# Mutating a nanobody against the PTS system fructose-specific EIIABC component

Target, PTS system fructose-specific EIIABC component: MKISEILLEKCVVADIKGKTKREIITELVEALEKARLIEDVEAVVNVVMEREKLGSTGIGNGVAVPHGKLKNISNIICALGRSPNGVDFDAVDRGPVHIFFLVLAPEDSASLHLKILSRITKILRDQSLRKKVIKLSNTHDIYTSILEEDEKI

Starting nanobody, numbered sequentially along its chain: QVQLVESGGGLVQAGGSLTLSCVASGRIDSTYAMGWFRQAPGKEREFVAAIAWSDGTTNYADSVKGRFTISRDDAKNTVYLQMNSLKPEETAVYYCAAGADLGGTYLPTDYLYWGQGTQVTVSS

In silico complex, binder last:
């Protein structure tokens, strides 16, 4: 499954304003609601926050992959966020997080959910891509950079 | 489908050593990690150690750092856990698992494939 199948450009938030985990996750979920991919922002934020409390999804090197399972969706949906200056997301390396890749999956899709998370992590392991995304000036360039890297793998 | 088979568990005295092995019988996605979890009676399953399949990066629970070593043999599709200076409270069923390489602390829900478990008993 390619990232272009699950990430819409309008679900890319180029300038995350939130300062807390809940605020950041809320911004990402609001982008999905604005795109009509989900209906209840607070309920979805709570699901993702419940997973986040079990263990940080700030995986290091400026990246977080917040995620959760939802009962009322039939396909995996994603949002991408970027904070140019980085924020404290309790990352495992104690560093700031600049790139947030939210993944929401149907409850009965555990295998596909994990494969998508692994694919995202592999793409974002590339230091040159991370540095590029942090510096880009607009949503379109961020989106196309992610899709271009996804094509290489 | 990946099947994971653990071996090497058993009874050991406190301060002793054991090596656990986990053989995978199918293709492991190169972006996955393989690792070890343990579950003592009445406790939640907890992370012990993991190794990234792509580059061999290792992660350990704080409670085992310096005493346990995870390693892999790509040719045999096998992961090893060398456990030294074992403590009685490390008595548990040890499970091999494979799944998403998310870095840092791994939750059991991040793993797709699980072995049947091998009992490790550390006697005082």
């Amino acid at each position: 499954m390619k990232i272009s199948e699950i990430l819409l450009e309008k679900c890319v938030v180029a300038d995350i304003k939130g300062k807390t985990k809940r605020e950041i996750i809320t911004e990402l979920v609001e982008a999905l609601e604005k795109a009509r991919l989900i209906e209840d922002v607070e309920a979805v934020v709570n699901v993702v926050m419940e997973r986040e409390k079990l263990g940080s999804t700030g995986i290091g090197n400026g990246v977080a992959v917040p995620h959760g399972k939802l009962k009322n969706i039939s396909n995996i949906i994603c949002a991408l966020g970027r904070s140019p200056n980085g924020v404290d997301f309790d990352a495992v390396d104690r560093g700031p997080v600049h790139i947030f890749f939210l993944v929401l999956a149907p409850e009965d899709s555990a295998s596909l959910h994990l494969k998508i998370l692994s694919r995202i992590t592999k793409i974002l392991r590339d230091q040159s891509l991370r540095k590029k995304v942090i510096k880009l000036s607009n949503t379109h360039d961020i989106y196309t950079s992610i899709l271009e890297e996804d094509e290489k793998i | 489908q990946v099947q994971l088979v653990e071996s090497g568990g058993g009874l050991v005295q406190a301060g002793g050593s054991l090596t656990l092995s986990c053989v995978a019988s199918g293709r492991i996605d190169s972006t996955y990690a393989m690792g070890w979890f343990r579950q003592a009676p009445g406790k939640e399953r907890e992370f012990v150690a993991a190794i990234a399949w792509s580059d061999g990066t290792t992660n350990y629970a704080d409670s085992v750092k310096g005493r346990f070593t995870i390693s892999r043999d790509d040719a045999k599709n096998t992961v090893y856990l060398q456990m030294n200076s074992l403590k009685p409270e490390e008595t548990a069923v040890y499970y091999c698992a494979a799944g998403a390489d998310l870095g840092g602390t791994y939750l059991p829900t991040d793993y797709l494939y699980w072995g049947q478990g091998t009992q490790v008993t550390v006697s005082s």

Every structure and binding outcome here is computed, and nothing has been measured.

## Trial 1: Thr31 to Asn, Leu102 to Trp, Thr109 to Leu

Binder Thr31 in CDR1 rests on target Ser118 and Lys122. In CDR3, Leu102 grazes a target patch including Ile59 and His67, and Thr109 brushes target Leu114. Predicted affinity with these mutations is diminished versus the starting design, which remains the running best. No reliable pose emerges, and no single mutation can be blamed.

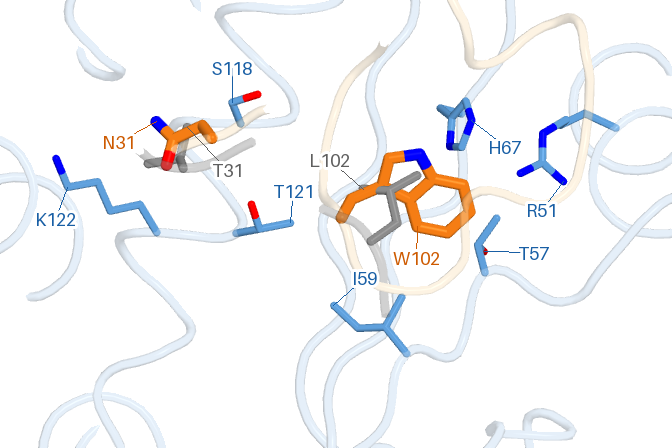
Leu102 to Trp and Thr31 to Asn, with old side chains gray, new ones orange, and target residues, including Ile59, His67 and Ser118, blue. In every panel, a dashed line is a polar contact in that particular model; the text follows the consensus of the predictions, so the two can differ.

## Trial 2: Thr109 to Tyr

Binder Thr109 hardly reaches target Leu114. What tyrosine does is boost predicted binding greatly, giving a new running best. The ring lies against target Arg51, Leu54 and Lys69, probably filling space that threonine leaves empty. Binder Asp110 also gains a hydrogen bond to target His67, and binder Asp29 a salt bridge to target Lys115.

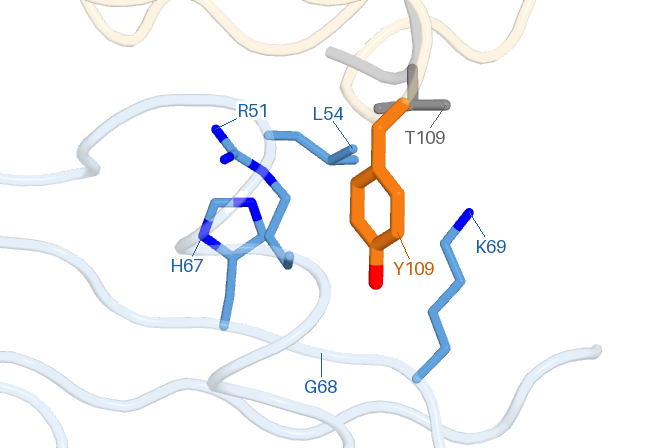
Thr109 to Tyr, with target Arg51, Leu54 and Lys69.

## Trial 3: Tyr109 to Trp

Binder Tyr109 sits against target Arg51, Leu54 and Lys69. Tryptophan is evaluated here, and the computed call is unfavorable. It keeps those neighbors and adds target His67, Gly68 and His113, so the contacts alone do not explain the decline.

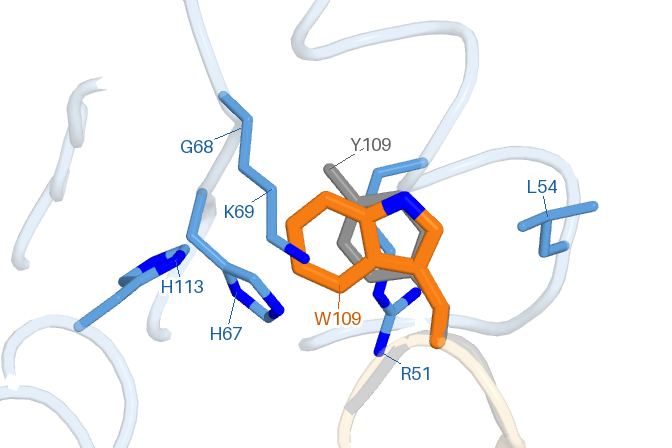
Tyr109 to Trp, with target Arg51, His67, Lys69 and His113.

## Trial 4: Gly99 to Lys, Gly104 to Asp, Thr105 to Trp

These CDR3 residues only skim the target: Gly99 at target Leu114 and Ser118, Gly104 at target Ile59 and Val92, and Thr105 at target Arg51 and Ser56. Under the three mutations, predicted affinity moves sharply downward. The binder cannot be placed reliably, perhaps because the added bulk distorts the loop.

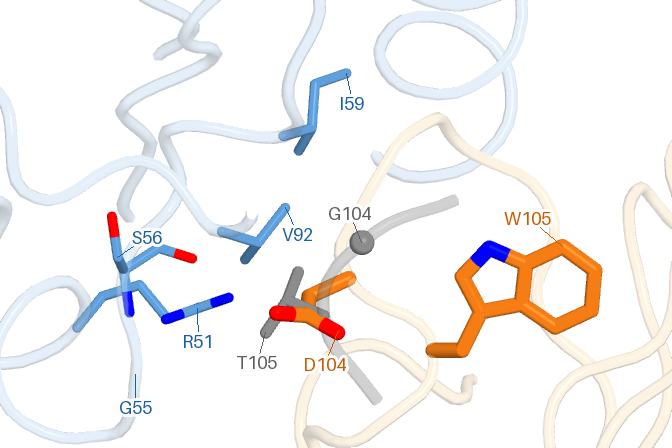
Gly104 to Asp and Thr105 to Trp, overlaid on the earlier pose, with target Arg51, Ser56 and Ile59.

## Trial 5: Ala100 to Tyr

Binder Ala100 in CDR3 contacts target Leu114. Tyrosine is modeled in its place, and it appears to impair binding. The ring meets target Leu117, Ser118 and Thr121, but binder Asp29 and Tyr32 lose target Lys115, and binder Asp101 loses its backbone hydrogen bond to target Ser118. The larger residue may displace its neighbors.

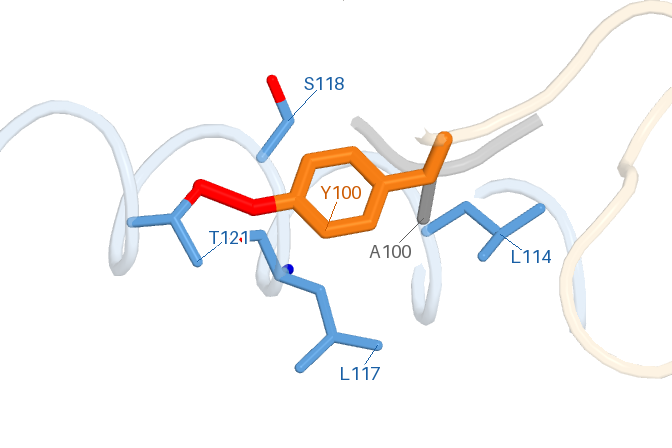
Ala100 to Tyr, with target Leu114, Leu117, Ser118 and Thr121.

## Trial 6: Leu112 to Val

Binder Leu112 in CDR3 covers the target's helical residues Ala110, Ser111 and Leu114. With valine, predicted affinity is roughly retained, and the running best keeps leucine. Valine loses target Ser111, and the binder's Asp29 salt bridge disappears. Binder Tyr113 replaces Ala100 against target Leu114, which may compensate.

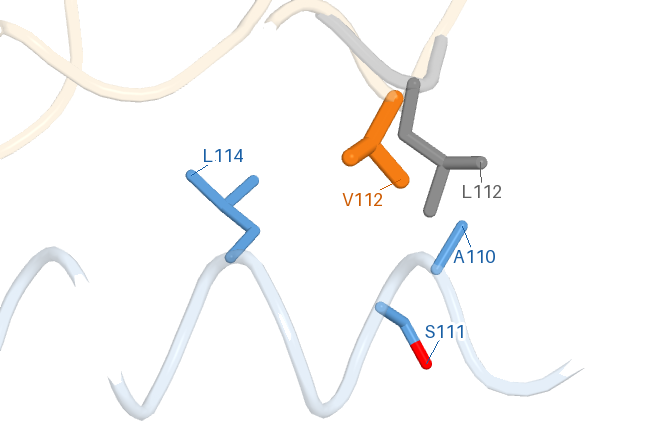
Leu112 to Val, with target Ala110, Ser111 and Leu114.

## Trial 7: Asp101 to Tyr

Binder Asp101 in CDR3 forms a salt bridge with target Arg125 and a backbone hydrogen bond to target Ser118. What tyrosine does is reduce predicted binding. Both interactions give way to a glancing contact with target Thr121, probably a poor exchange.

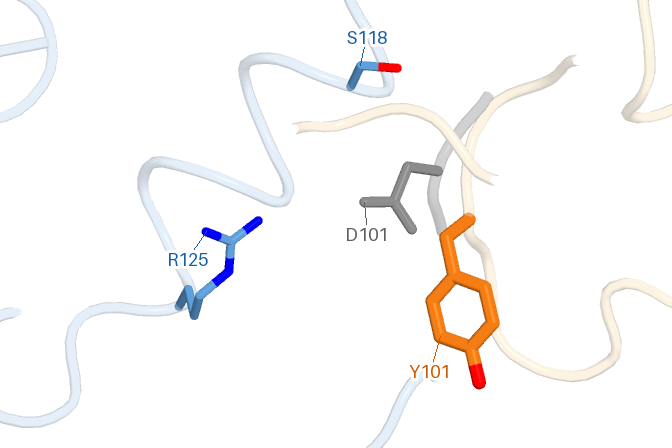
Asp101 to Tyr, with target Ser118 and Arg125.

## Trial 8: Leu112 to Ile

Binder Leu112 still rests on target Ala110, Ser111 and Leu114. Isoleucine is evaluated, and the computed call is neutral, so leucine stays. The new side chain touches the same residues, as might be expected from its similar size and hydrophobicity.

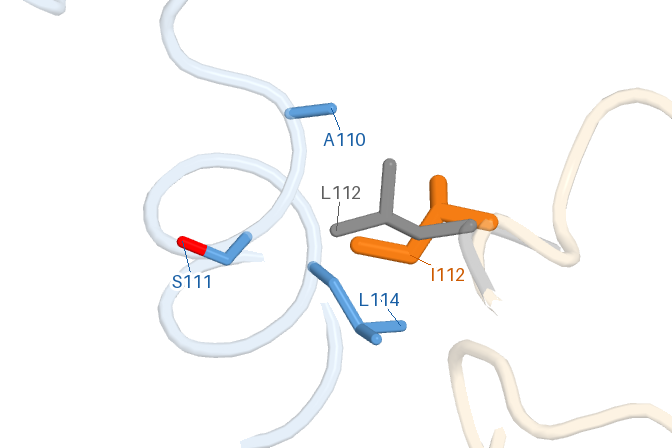
Leu112 to Ile, with target Ala110, Ser111 and Leu114.

## Trial 9: Asp29 to Tyr, Gly99 to Arg, Asp110 to Lys

Binder Asp29 in CDR1 pairs with target Lys115, and binder Gly99 skims target Leu114 and Ser118. Binder Asp110 pairs with target Arg51 and hydrogen-bonds to target His67. Under these mutations, predicted affinity moves steeply downward, and no dependable pose is found. Lysine could repel target Arg51, or arginine could crowd the loop, but the effects cannot be separated.

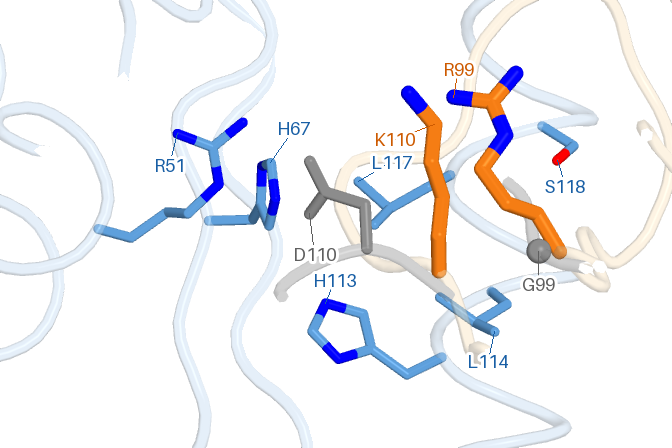
Asp110 to Lys and Gly99 to Arg, overlaid on the earlier pose, with target Arg51, His67 and Leu114.

## Trial 10: Gly104 to Trp

Binder Gly104 lightly touches target Ile59 and Val92. Tryptophan is modeled here, and it appears to impair binding. It lies against target loop residues Ser56, Thr57 and Ile59 and hydrogen-bonds to the Ser56 backbone. Binder Leu112 and Tyr113 gain contacts too, but losses at target Leu114 and Lys115, including the salt bridge, may outweigh these gains.

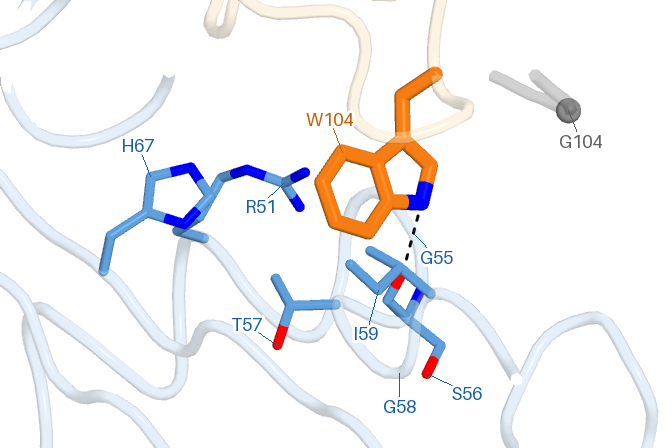
Gly104 to Trp, with the old binder overlaid on the new pose, beside target Ser56, Thr57 and Ile59.

## Trial 11: Leu112 to Asp

Binder Leu112 offers a nonpolar surface to target Ala110, Ser111 and Leu114. With aspartate, predicted affinity is improved over the running best, and the mutation is carried forward. Asp112 still contacts target Ala110 and Leu114, and adds a salt bridge to target Lys69 and a hydrogen bond to target His113. Binder Tyr109 gains a hydrogen bond to the Lys69 backbone. These polar links, which leucine, valine and isoleucine do not bring, probably outweigh the contacts lost by binder Asp29, Tyr32 and Ala100.

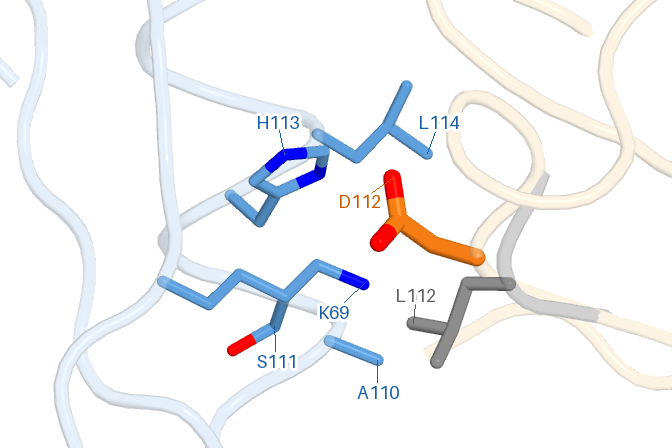
Leu112 to Asp, with target Lys69, Ala110, His113 and Leu114.

## Trial 12: Tyr109 to Glu

Binder Tyr109 lies against target Arg51, Leu54 and Lys69 and bonds to the Lys69 backbone. What glutamate does is reduce predicted binding severely. Only the Leu54 contact survives, suggesting that a charge complementary to the basic neighbors cannot replace the ring's packing.

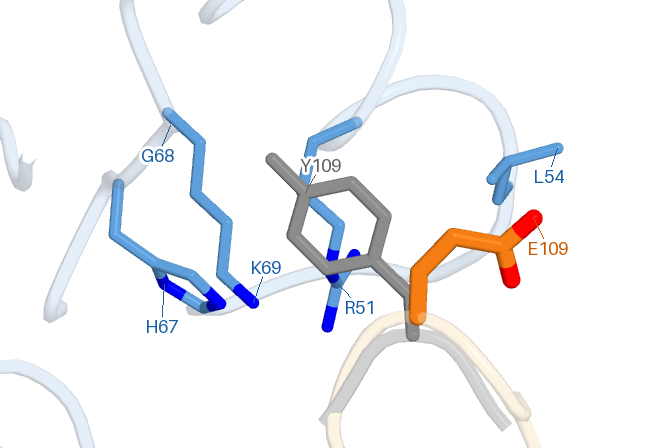
Tyr109 to Glu, with target Arg51, Leu54 and Lys69.

## Trial 13: Thr31 to Ser, Leu107 to Pro, Tyr111 to Phe

Binder Thr31 touches target Ser118 and Lys122, hydrogen-bonding to the former. In CDR3, Leu107 rests on target Leu54, and Tyr111 has no consistent target contact. The mutations are evaluated together, and the computed call is favorable, so all three join the running best.

Ser31 and Pro107 keep the same neighbors, though the hydrogen bond goes, and Phe111 also lacks a steady partner. Binder Asp29 now pairs with target Lys122, and binder Thr105 and Tyr109 reach target Gly55 and Gly68 respectively, while binder Asp101 loses its bridge to target Arg125. The loops may settle differently, but no one mutation can be credited.

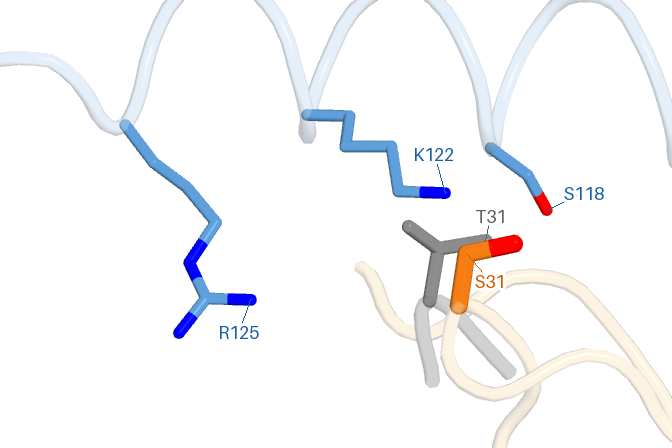
Thr31 to Ser, with target Ser118, Lys122 and Arg125.

## Trial 14: Gly99 to Tyr

Binder Gly99 just brushes target Leu114. Under this mutation, predicted affinity moves far downward. No reliable pose remains, as with the combinations that put lysine or arginine here. The loop probably needs glycine's small size or backbone freedom.

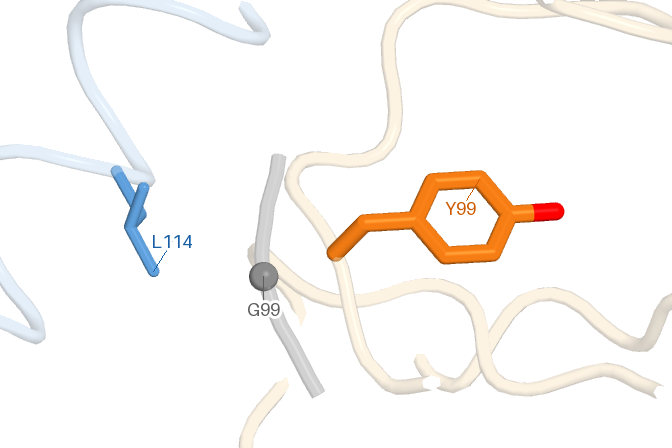
Gly99 to Tyr, with target Leu114.

## Trial 15: Tyr109 to Ile

Binder Tyr109 now contacts target Arg51, Leu54, Gly68 and Lys69, with hydrogen bonding to Lys69. Isoleucine is modeled, and it appears to impair binding. It only grazes target Arg51, Leu54, Lys69 and His113, although binder Asp112 regains a Lys69 salt bridge that the running best lacks. Hydrophobicity without tyrosine's reach seems insufficient.

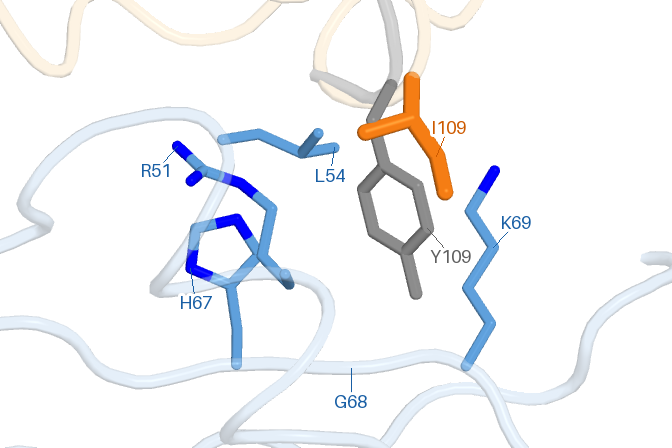
Tyr109 to Ile, with target Arg51, Leu54, Gly68 and Lys69.

## Trial 16: Thr105 to Ile

Binder Thr105 sits on target Gly55 and hydrogen-bonds to the backbone of target Ser56. With isoleucine, predicted affinity is greatly diminished versus the running best. The residue holds no lasting contact, the pose shifts, and CDR1 loses its packing against target Ser118 and its salt bridge to target Lys122. Threonine's hydroxyl likely helps anchor the binder.

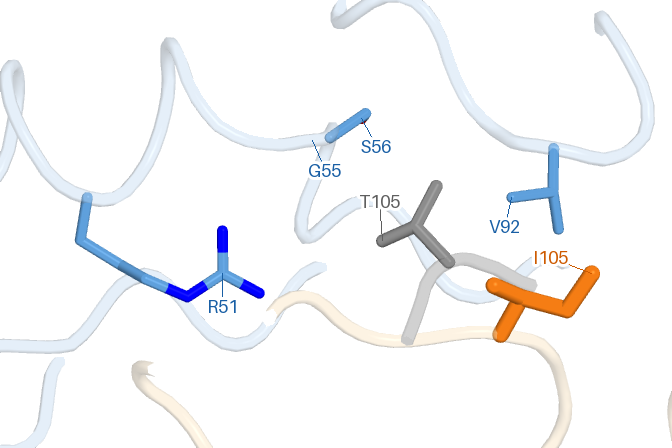
Thr105 to Ile, with target Gly55 and Ser56.

## Trial 17: Ser30 to Val, Leu102 to Asn, Tyr109 to Phe

Binder Ser30 in CDR1 skims target Lys122, and binder Leu102 skims target Ile59, His67, Leu117 and Thr121. Binder Tyr109 holds its place between target Arg51, Leu54, Gly68 and Lys69. What these mutations do is reduce predicted binding drastically, leaving no trustworthy pose. Losing tyrosine's hydroxyl or leucine's nonpolar surface could matter, but neither is tested alone.

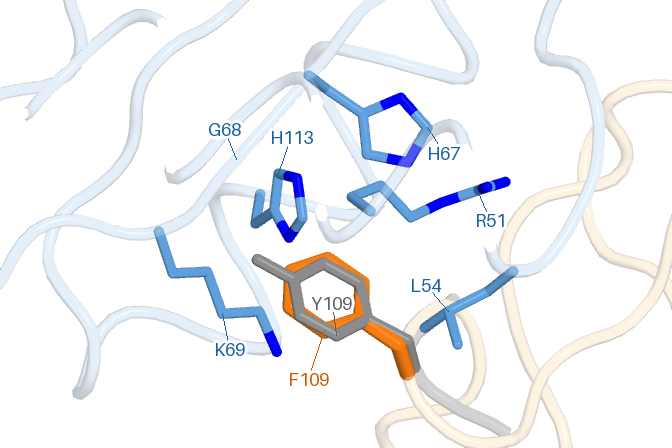
Tyr109 to Phe, with target Arg51, Leu54, Gly68 and Lys69.

## Trial 18: Asp112 to His

Binder Asp112 touches target Ala110, His113 and Leu114 and hydrogen-bonds to His113. Histidine is evaluated, and the computed call is strongly unfavorable. It keeps target Ala110 and Leu114 but loses His113, and binder Asp29, Tyr32 and Tyr109 also shed contacts. The site seems to prefer a compact acid to a polar ring.

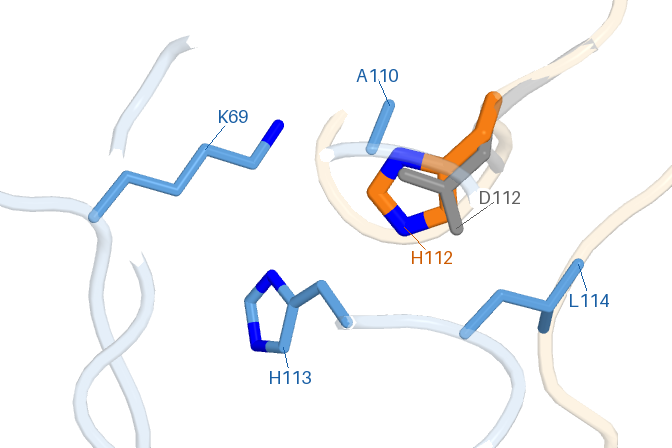
Asp112 to His, with target Lys69, Ala110, His113 and Leu114.

## The design with Thr31 to Ser, Leu107 to Pro, Thr109 to Tyr, Tyr111 to Phe and Leu112 to Asp

The overall best design comes from trial 13. It has a confidently modeled interface and is predicted to bind far better than the starting nanobody.

Final sequence: QVQLVESGGGLVQAGGSLTLSCVASGRIDSSYAMGWFRQAPGKEREFVAAIAWSDGTTNYADSVKGRFTISRDDAKNTVYLQMNSLKPEETAVYYCAAGADLGGTYPPYDFDYWGQGTQVTVSS

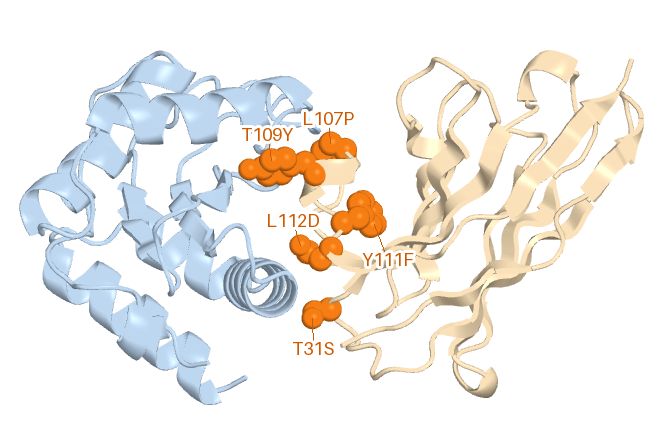
The whole final complex, with the target pale blue, the binder pale orange, and side chains that differ from the start as orange spheres.

## What this target wants from a binder

The predictions favor an interface carried mainly by CDR3. Binder position 109 does best with tyrosine, packed against target Arg51, Leu54, Gly68 and Lys69; threonine, tryptophan, isoleucine and glutamate all fall short. Small polar residues are favored nearby: Thr105 for the backbone of target Ser56, and Asp112 for target His113. Binder Asp110, never mutated alone, engages target Arg51 and His67.

Along the target helix, binder Ser31, Tyr32, Ala100 and Tyr113 supply packing, and Asp29 pairs with target Lys122. Binder Ser31, Pro107 and Phe111 are supported only as a set.

The predictions disfavor large aromatics at binder positions 99, 100, 101 and 104, and the loss of hydrogen bonding at 105 and 112. A bigger side chain can touch more of this target and still lower predicted affinity.